The target was a barstar family protein from an Alphaproteobacteria bacterium. Its site was a mostly helical surface where hydrophobic and aromatic side chains lay among charged ones.

Target sequence: MAWDVVQINCDAIVDERSFHEEFAQAFGFPDQYDYTTVSWLKLLSQLDNAEKRLTAVYCEPNEVITIELLNVAAFAARCPEQMTLCIEGVAYINWARIEQDLKPVLALAFYGQQYYDLSDF

Starting antibody Fv: VH: QVQLPESGPRLVKPSETLSLTCSVSGESIDSSYSLWTWIRQHPGKGLEWIGNILFDPLIGYSPSLKTRLTISIDTSKNQFYLRLNSATAADTAVYYCARSNLGKGWSFLNALVIDVWGQGTTVTVSS VL: DIVMTQSPLSLPVTPGEPASISCRSSQSYLHSNGKIYADWYLQKPGQSPQLLIYLTSNRASGVPDRFSGSGSGTYFTLKISRVEAEDVGVYYCMQSRLFPPTFGQGTKVEIK

All structures and effects here were computed by a structure prediction model, and real binding may differ. Numbering is sequential along each chain. Binder residues are marked VH or VL, and unmarked residues are the target's. Each variant was made from, and compared with, the best design so far, called the template.

The first variant combined VH I29V, VH G60L and VH W106T. VH I29 had no steady contact, VH G60 grazed W95, and VH W106 lay against E16, F19, E81, Q82 and L85. Predicted affinity increased, and this became the template. VH L60 packed against Y92, W95 and A96, while neither other new residue engaged. Filling space beside those aromatics may have outweighed losing the tryptophan.

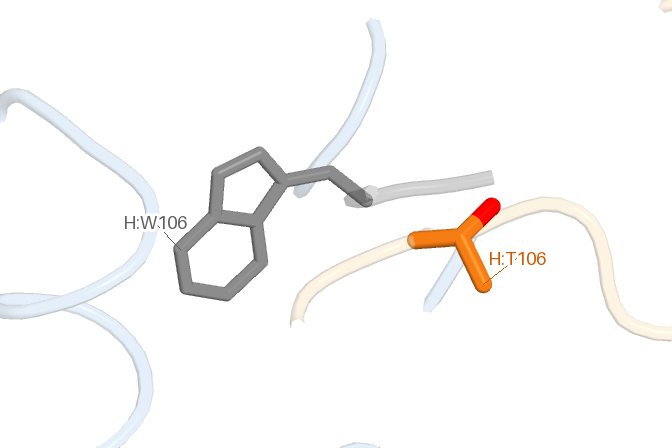
VH W106T, with the old binder overlaid on the new pose: old side chain gray, new orange, and target residues blue when close enough to draw, as none are here. Dashes in these pictures mark polar contacts in a single prediction; only those that persist from model to model count as bonds in the text.

VL L98D changed a CDR-L3 leucine that had no regular partner. Predicted affinity held level, and the template stayed. The aspartate found no partner either.

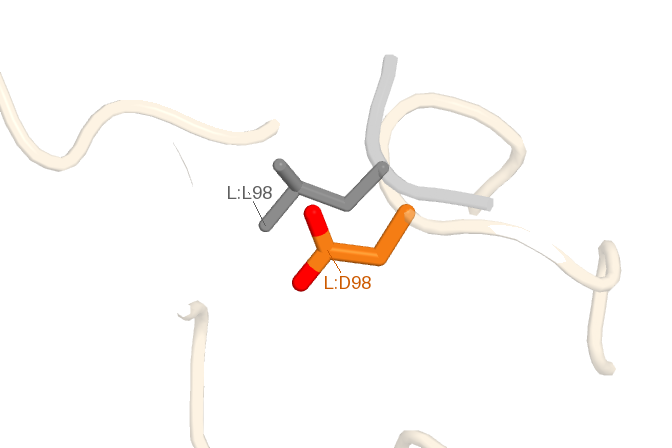
VL L98D, with no target residue in range.

In CDR-H1, VH S32N replaced a serine that hydrogen-bonded to D34 and S39 and touched T36. There was little change in predicted affinity, so the edit was set aside. Asparagine kept both bonds and leaned on V38 instead, apparently an even trade.

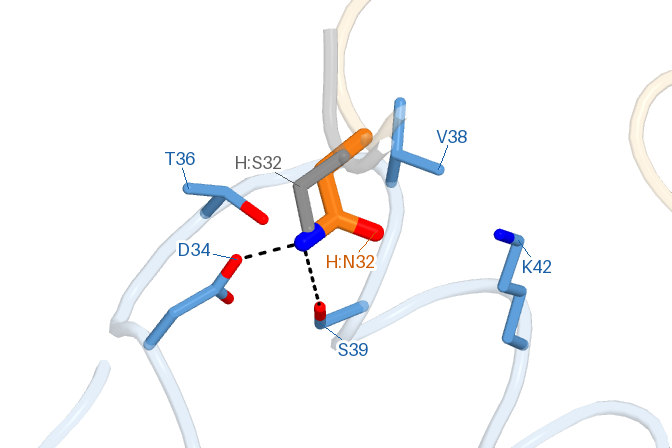
VH S32N beside D34, T36, V38, S39 and K42.

VH P57R came with VL P100L. The VH proline had rested on target L102, while the VL proline lacked a steady contact. The pair increased predicted affinity and was carried forward. VH R57 formed a salt bridge with D48, despite the like charge of target R97 nearby, and VL L100 reached W95. Either contact could explain the gain.

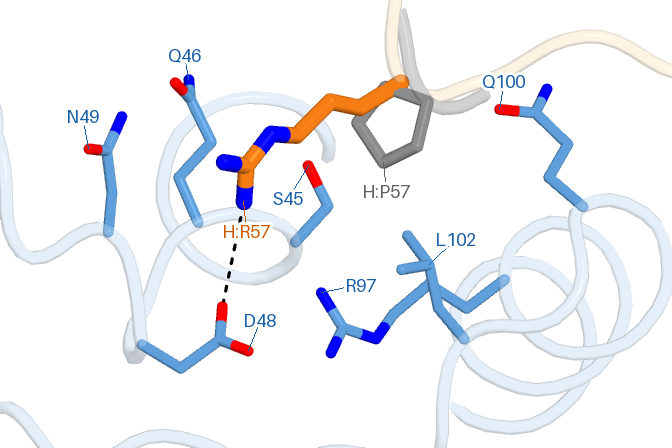
VH P57R among target residues including D48, N49, R97 and L102.

VH L60F altered the leucine on Y92, W95 and A96, and VL L30R one with no lasting contact. Predicted affinity decreased, and both were dropped. Phenylalanine kept the same partners and arginine gained none, but VH I59 lost Q100 and VL F99 lost W95. The ring may have crowded its neighbours.

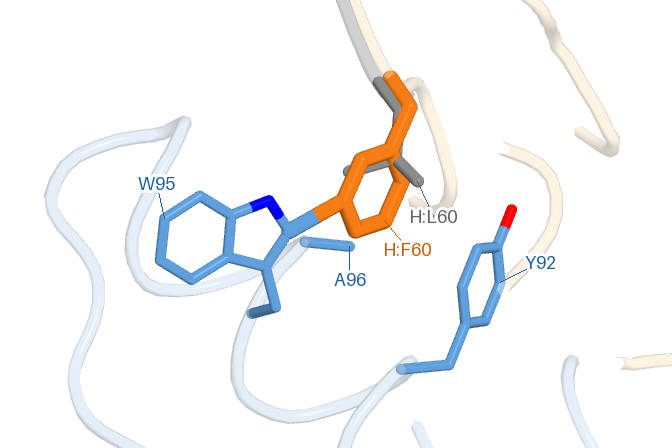
VH L60F against Y92, W95 and A96.

VH S34R and VH G105E put charges in place of small residues that brushed V38 and E16, respectively. A large decrease in predicted affinity ruled the variant out. Neither new side chain engaged the target, and VL F99 traded E88 and W95 for L41. Altered loop shapes were a possible cause, but the contacts gave no clear explanation.

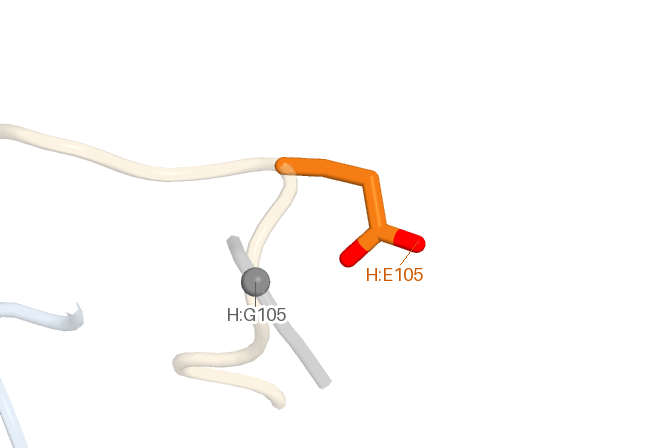
VH G105E, with the old binder overlaid on the new pose and no target residue in range.

VH L54Y, VH F55Y and VH L58I were made together in CDR-H2. VH L54 had touched V38 and L41; VH F55, K42 and Q46; and VH L58, L41, S45 and Y92. Predicted affinity decreased sharply, leaving the template in place. The binder could not be positioned reliably, so its contacts were unknown. Added bulk or altered branching may have spoiled a close fit.

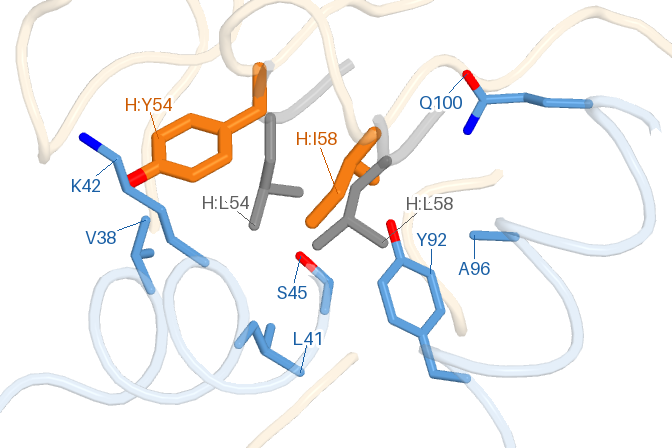
VH L58I and VH L54Y near V38, L41, K42, S45 and Y92.

VH S32N returned alongside VH F108L. In this template the serine bonded to D34, and the CDR-H3 phenylalanine covered T37, L41, L85 and Y92. Predicted affinity increased, and both edits were kept. VH N32 bonded to D34, S39 and K42 and touched V38. VH L108 settled on E81, T84 and L85, while VH L109 picked up Y92. Since the asparagine alone had been neutral earlier, the gain probably involved this repacking or the combination.

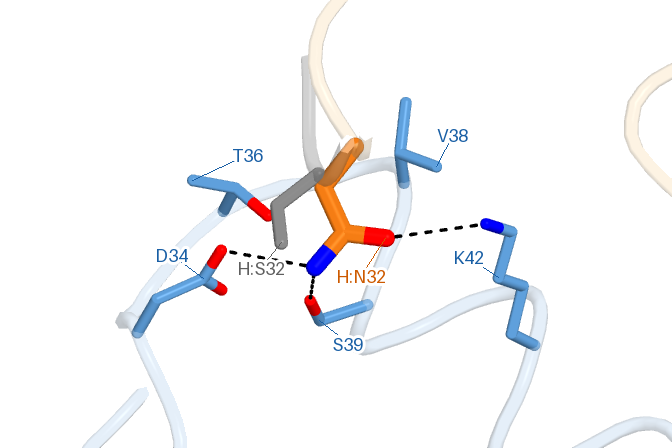
VH S32N with D34, T36, V38, S39 and K42.

VH D56E, VH G105V and VL Y37K all changed residues without stable target contacts. Predicted affinity was essentially unchanged, and none was adopted. The replacements also stayed clear of the target, which probably explained the tolerance.

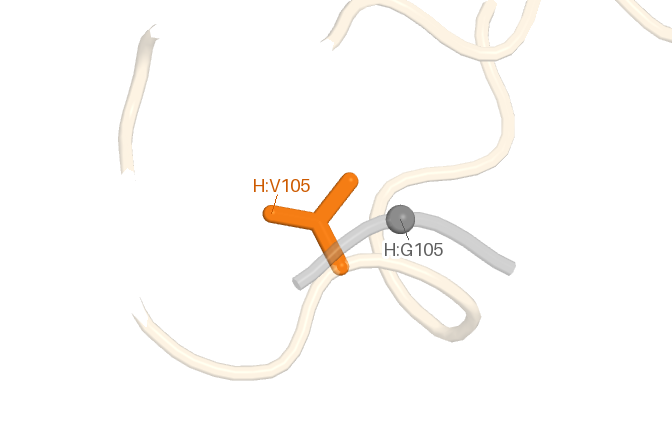
VH G105V, with no target residue near enough to draw.

Another variant carried VH L54I, VH L60S and VH S107Y. VH L54 had touched V38, VH L60 had touched Y92 and A96, and VH S107 had a backbone hydrogen bond with T37. The set decreased predicted affinity and was discarded. Isoleucine moved to K42, serine bonded to Y92 and touched W95, and tyrosine added E16 while keeping the T37 bond. Reduced hydrophobic cover of V38, Y92 and A96 may have cost more than these contacts returned.

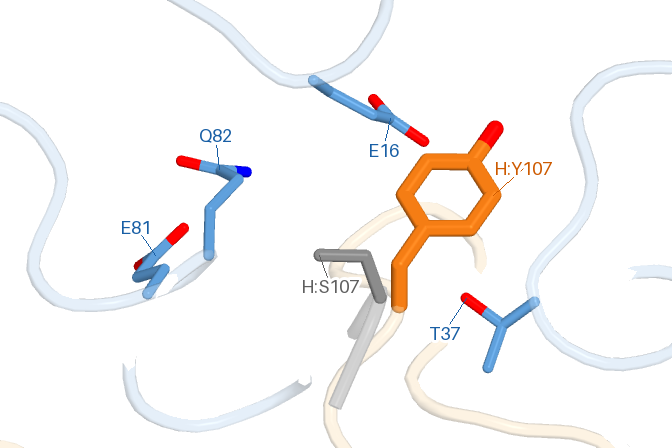
VH S107Y near E16, T37, E81 and Q82.

VH L60M and VH S107R revisited the leucine on Y92 and A96 and the serine at T37, while VH Y61W replaced a tyrosine skimming E99 and Q100. Predicted affinity decreased, so the template stood. Methionine added W95 and tryptophan packed against E99 and Q100, but arginine lost the T37 bond. That loss, with others at V38 and T84, perhaps outweighed the extra packing.

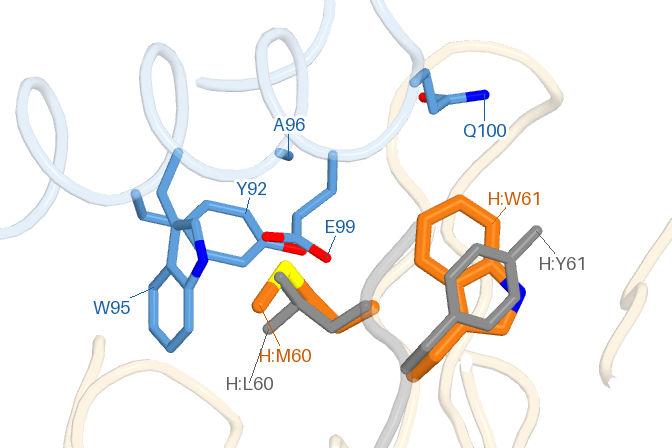
VH L60M and VH Y61W with Y92, W95, A96, E99 and Q100.

In CDR-H3, VH L109R replaced a leucine lying on L41, E88 and Y92, and VH L112M one with no steady partner. The result was a decrease in predicted affinity, and neither was retained. Arginine turned to a salt bridge with E81, while methionine stayed unengaged. The ion pair seemed a poor exchange for hydrophobic packing.

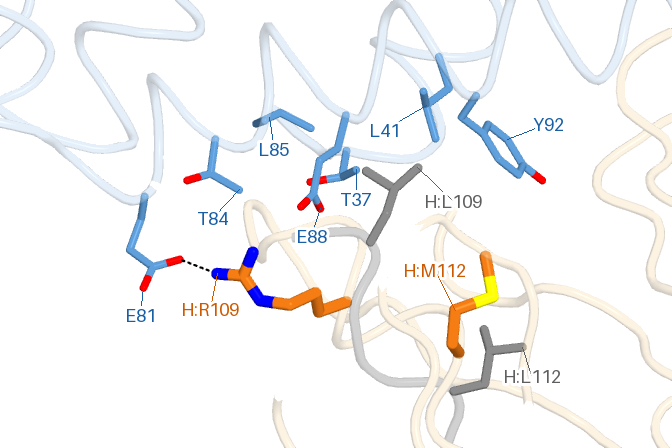
VH L109R and VH L112M, with target residues including L41, E81, E88 and Y92.

VH L58Q changed the leucine seated on L41, S45 and Y92, and VH Y61T the tyrosine grazing E99 and Q100. Predicted affinity decreased greatly, and the variant was dropped. The binder shifted, with glutamine only brushing S45, A96 and Q100 and threonine out of steady contact. A polar amide probably suited the leucine's largely hydrophobic seat badly.

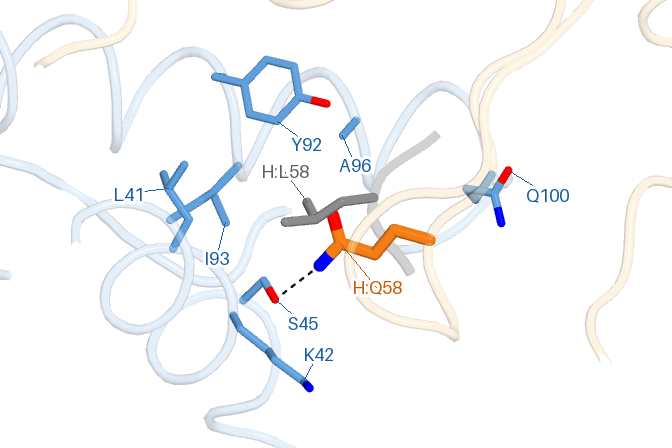
VH L58Q near L41, S45, Y92, A96 and Q100.

VH L54R, alone, replaced the leucine against V38. A steep decrease in predicted affinity followed, and leucine stayed. No trustworthy pose emerged, but a long cation would plausibly fit poorly beside hydrophobic V38 and L41 and positive K42.

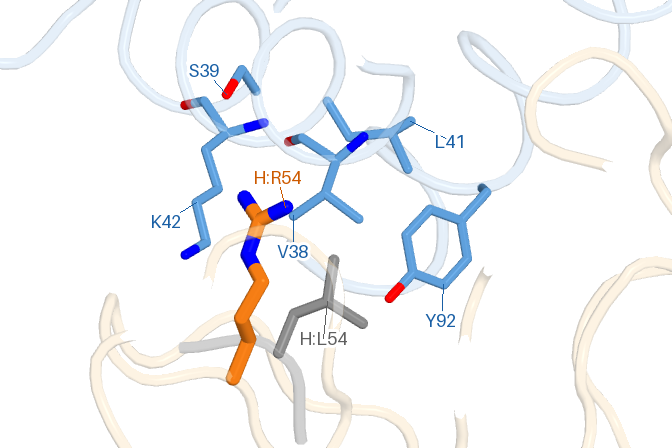
VH L54R overlaid on the template's pose, near V38, S39, L41, K42 and Y92.

VH L54M changed the same V38 contact, together with VL N33R at an asparagine touching E81. Predicted affinity barely moved, and the template was retained. Methionine spanned V38, L41 and K42, while arginine left E81. A flexible, nonpolar side chain appeared acceptable at VH 54.

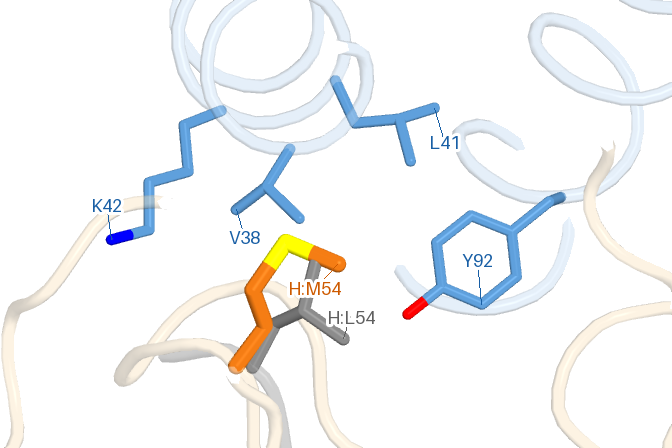
VH L54M beside V38, L41, K42 and Y92.

VH N32S, VH L102R and VL L98D were combined. The asparagine had bonded to D34, S39 and K42 and shared V38 with VH L102, while VL L98 now touched E88. Predicted affinity decreased markedly, and all were rejected. Serine kept only the D34 bond and touched T36, arginine grazed T37 and V38, and aspartate grazed W95. Lost bonds, charge beside V38 and repulsion from E88 could each have contributed.

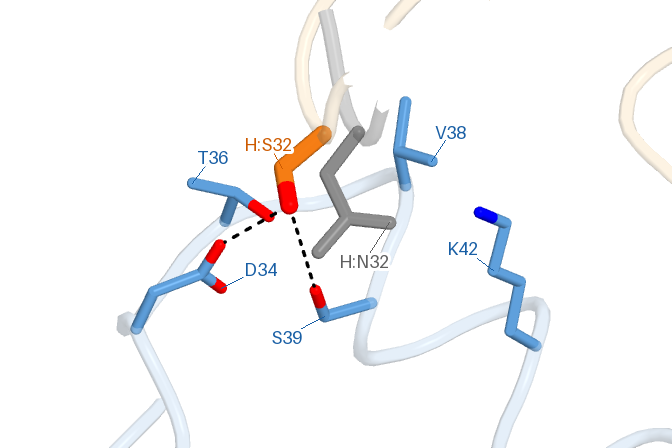
VH N32S with D34, T36, V38, S39 and K42.

VL R97Y replaced a CDR-L3 arginine that formed a salt bridge with E88. Predicted affinity increased, making this the template. Tyrosine both hydrogen-bonded to E88 and packed against it, VL H31 gained T84 and I87, and VH S107 bonded to E16. A closer fit around E88 likely more than repaid the lost ion pair.

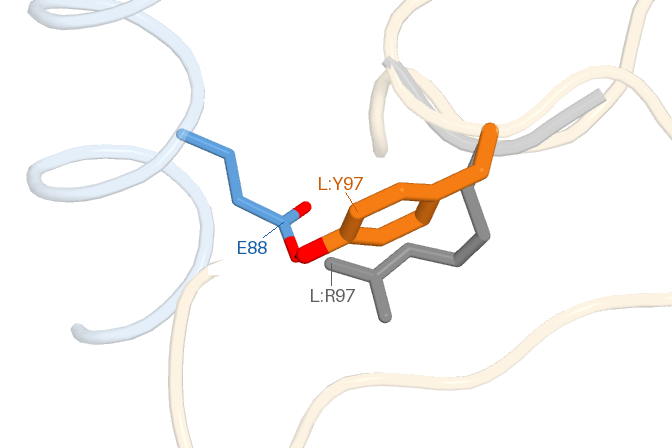
VL R97Y beside E88.

That variant was the best overall, with a confidently modelled interface and a large increase in predicted affinity over the start. It carried VH I29V, S32N, P57R, G60L, W106T and F108L, plus VL R97Y and P100L.

Final sequence: VH: QVQLPESGPRLVKPSETLSLTCSVSGESVDSNYSLWTWIRQHPGKGLEWIGNILFDRLILYSPSLKTRLTISIDTSKNQFYLRLNSATAADTAVYYCARSNLGKGTSLLNALVIDVWGQGTTVTVSS VL: DIVMTQSPLSLPVTPGEPASISCRSSQSYLHSNGKIYADWYLQKPGQSPQLLIYLTSNRASGVPDRFSGSGSGTYFTLKISRVEAEDVGVYYCMQSYLFLPTFGQGTKVEIK

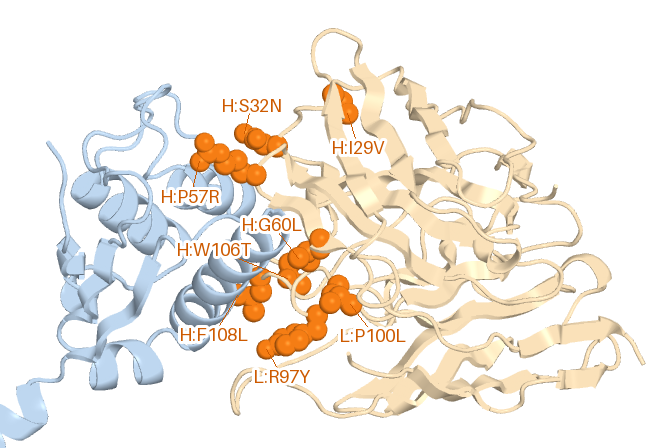
The final complex, with the target pale blue, the binder pale orange and side chains changed from the start as orange spheres.

The predictions favored moderately sized hydrophobic side chains across the helices: leucine or methionine at VH 54 by V38, leucines at VH 58 and VH 109 on L41 and Y92, and leucine at VH 60 on Y92, W95 and A96. VH F55 on K42 and Q46, VH L108 on T84 and L85, and VL L100 on W95 extended that packing. Around it, the favored design paired VH N32 with D34, S39 and K42, VH R57 with D48, VH K66 with E99, and VL Y97 with E88. Only the tyrosine's benefit was isolated by a single edit.

The predictions disfavored arginine at VH 54. Less certainly, because the edits came in groups, they also argued against polar or charged replacements for the leucines at VH 58, 60, 102 and 109, and against aromatic rings at VH 54 and 60.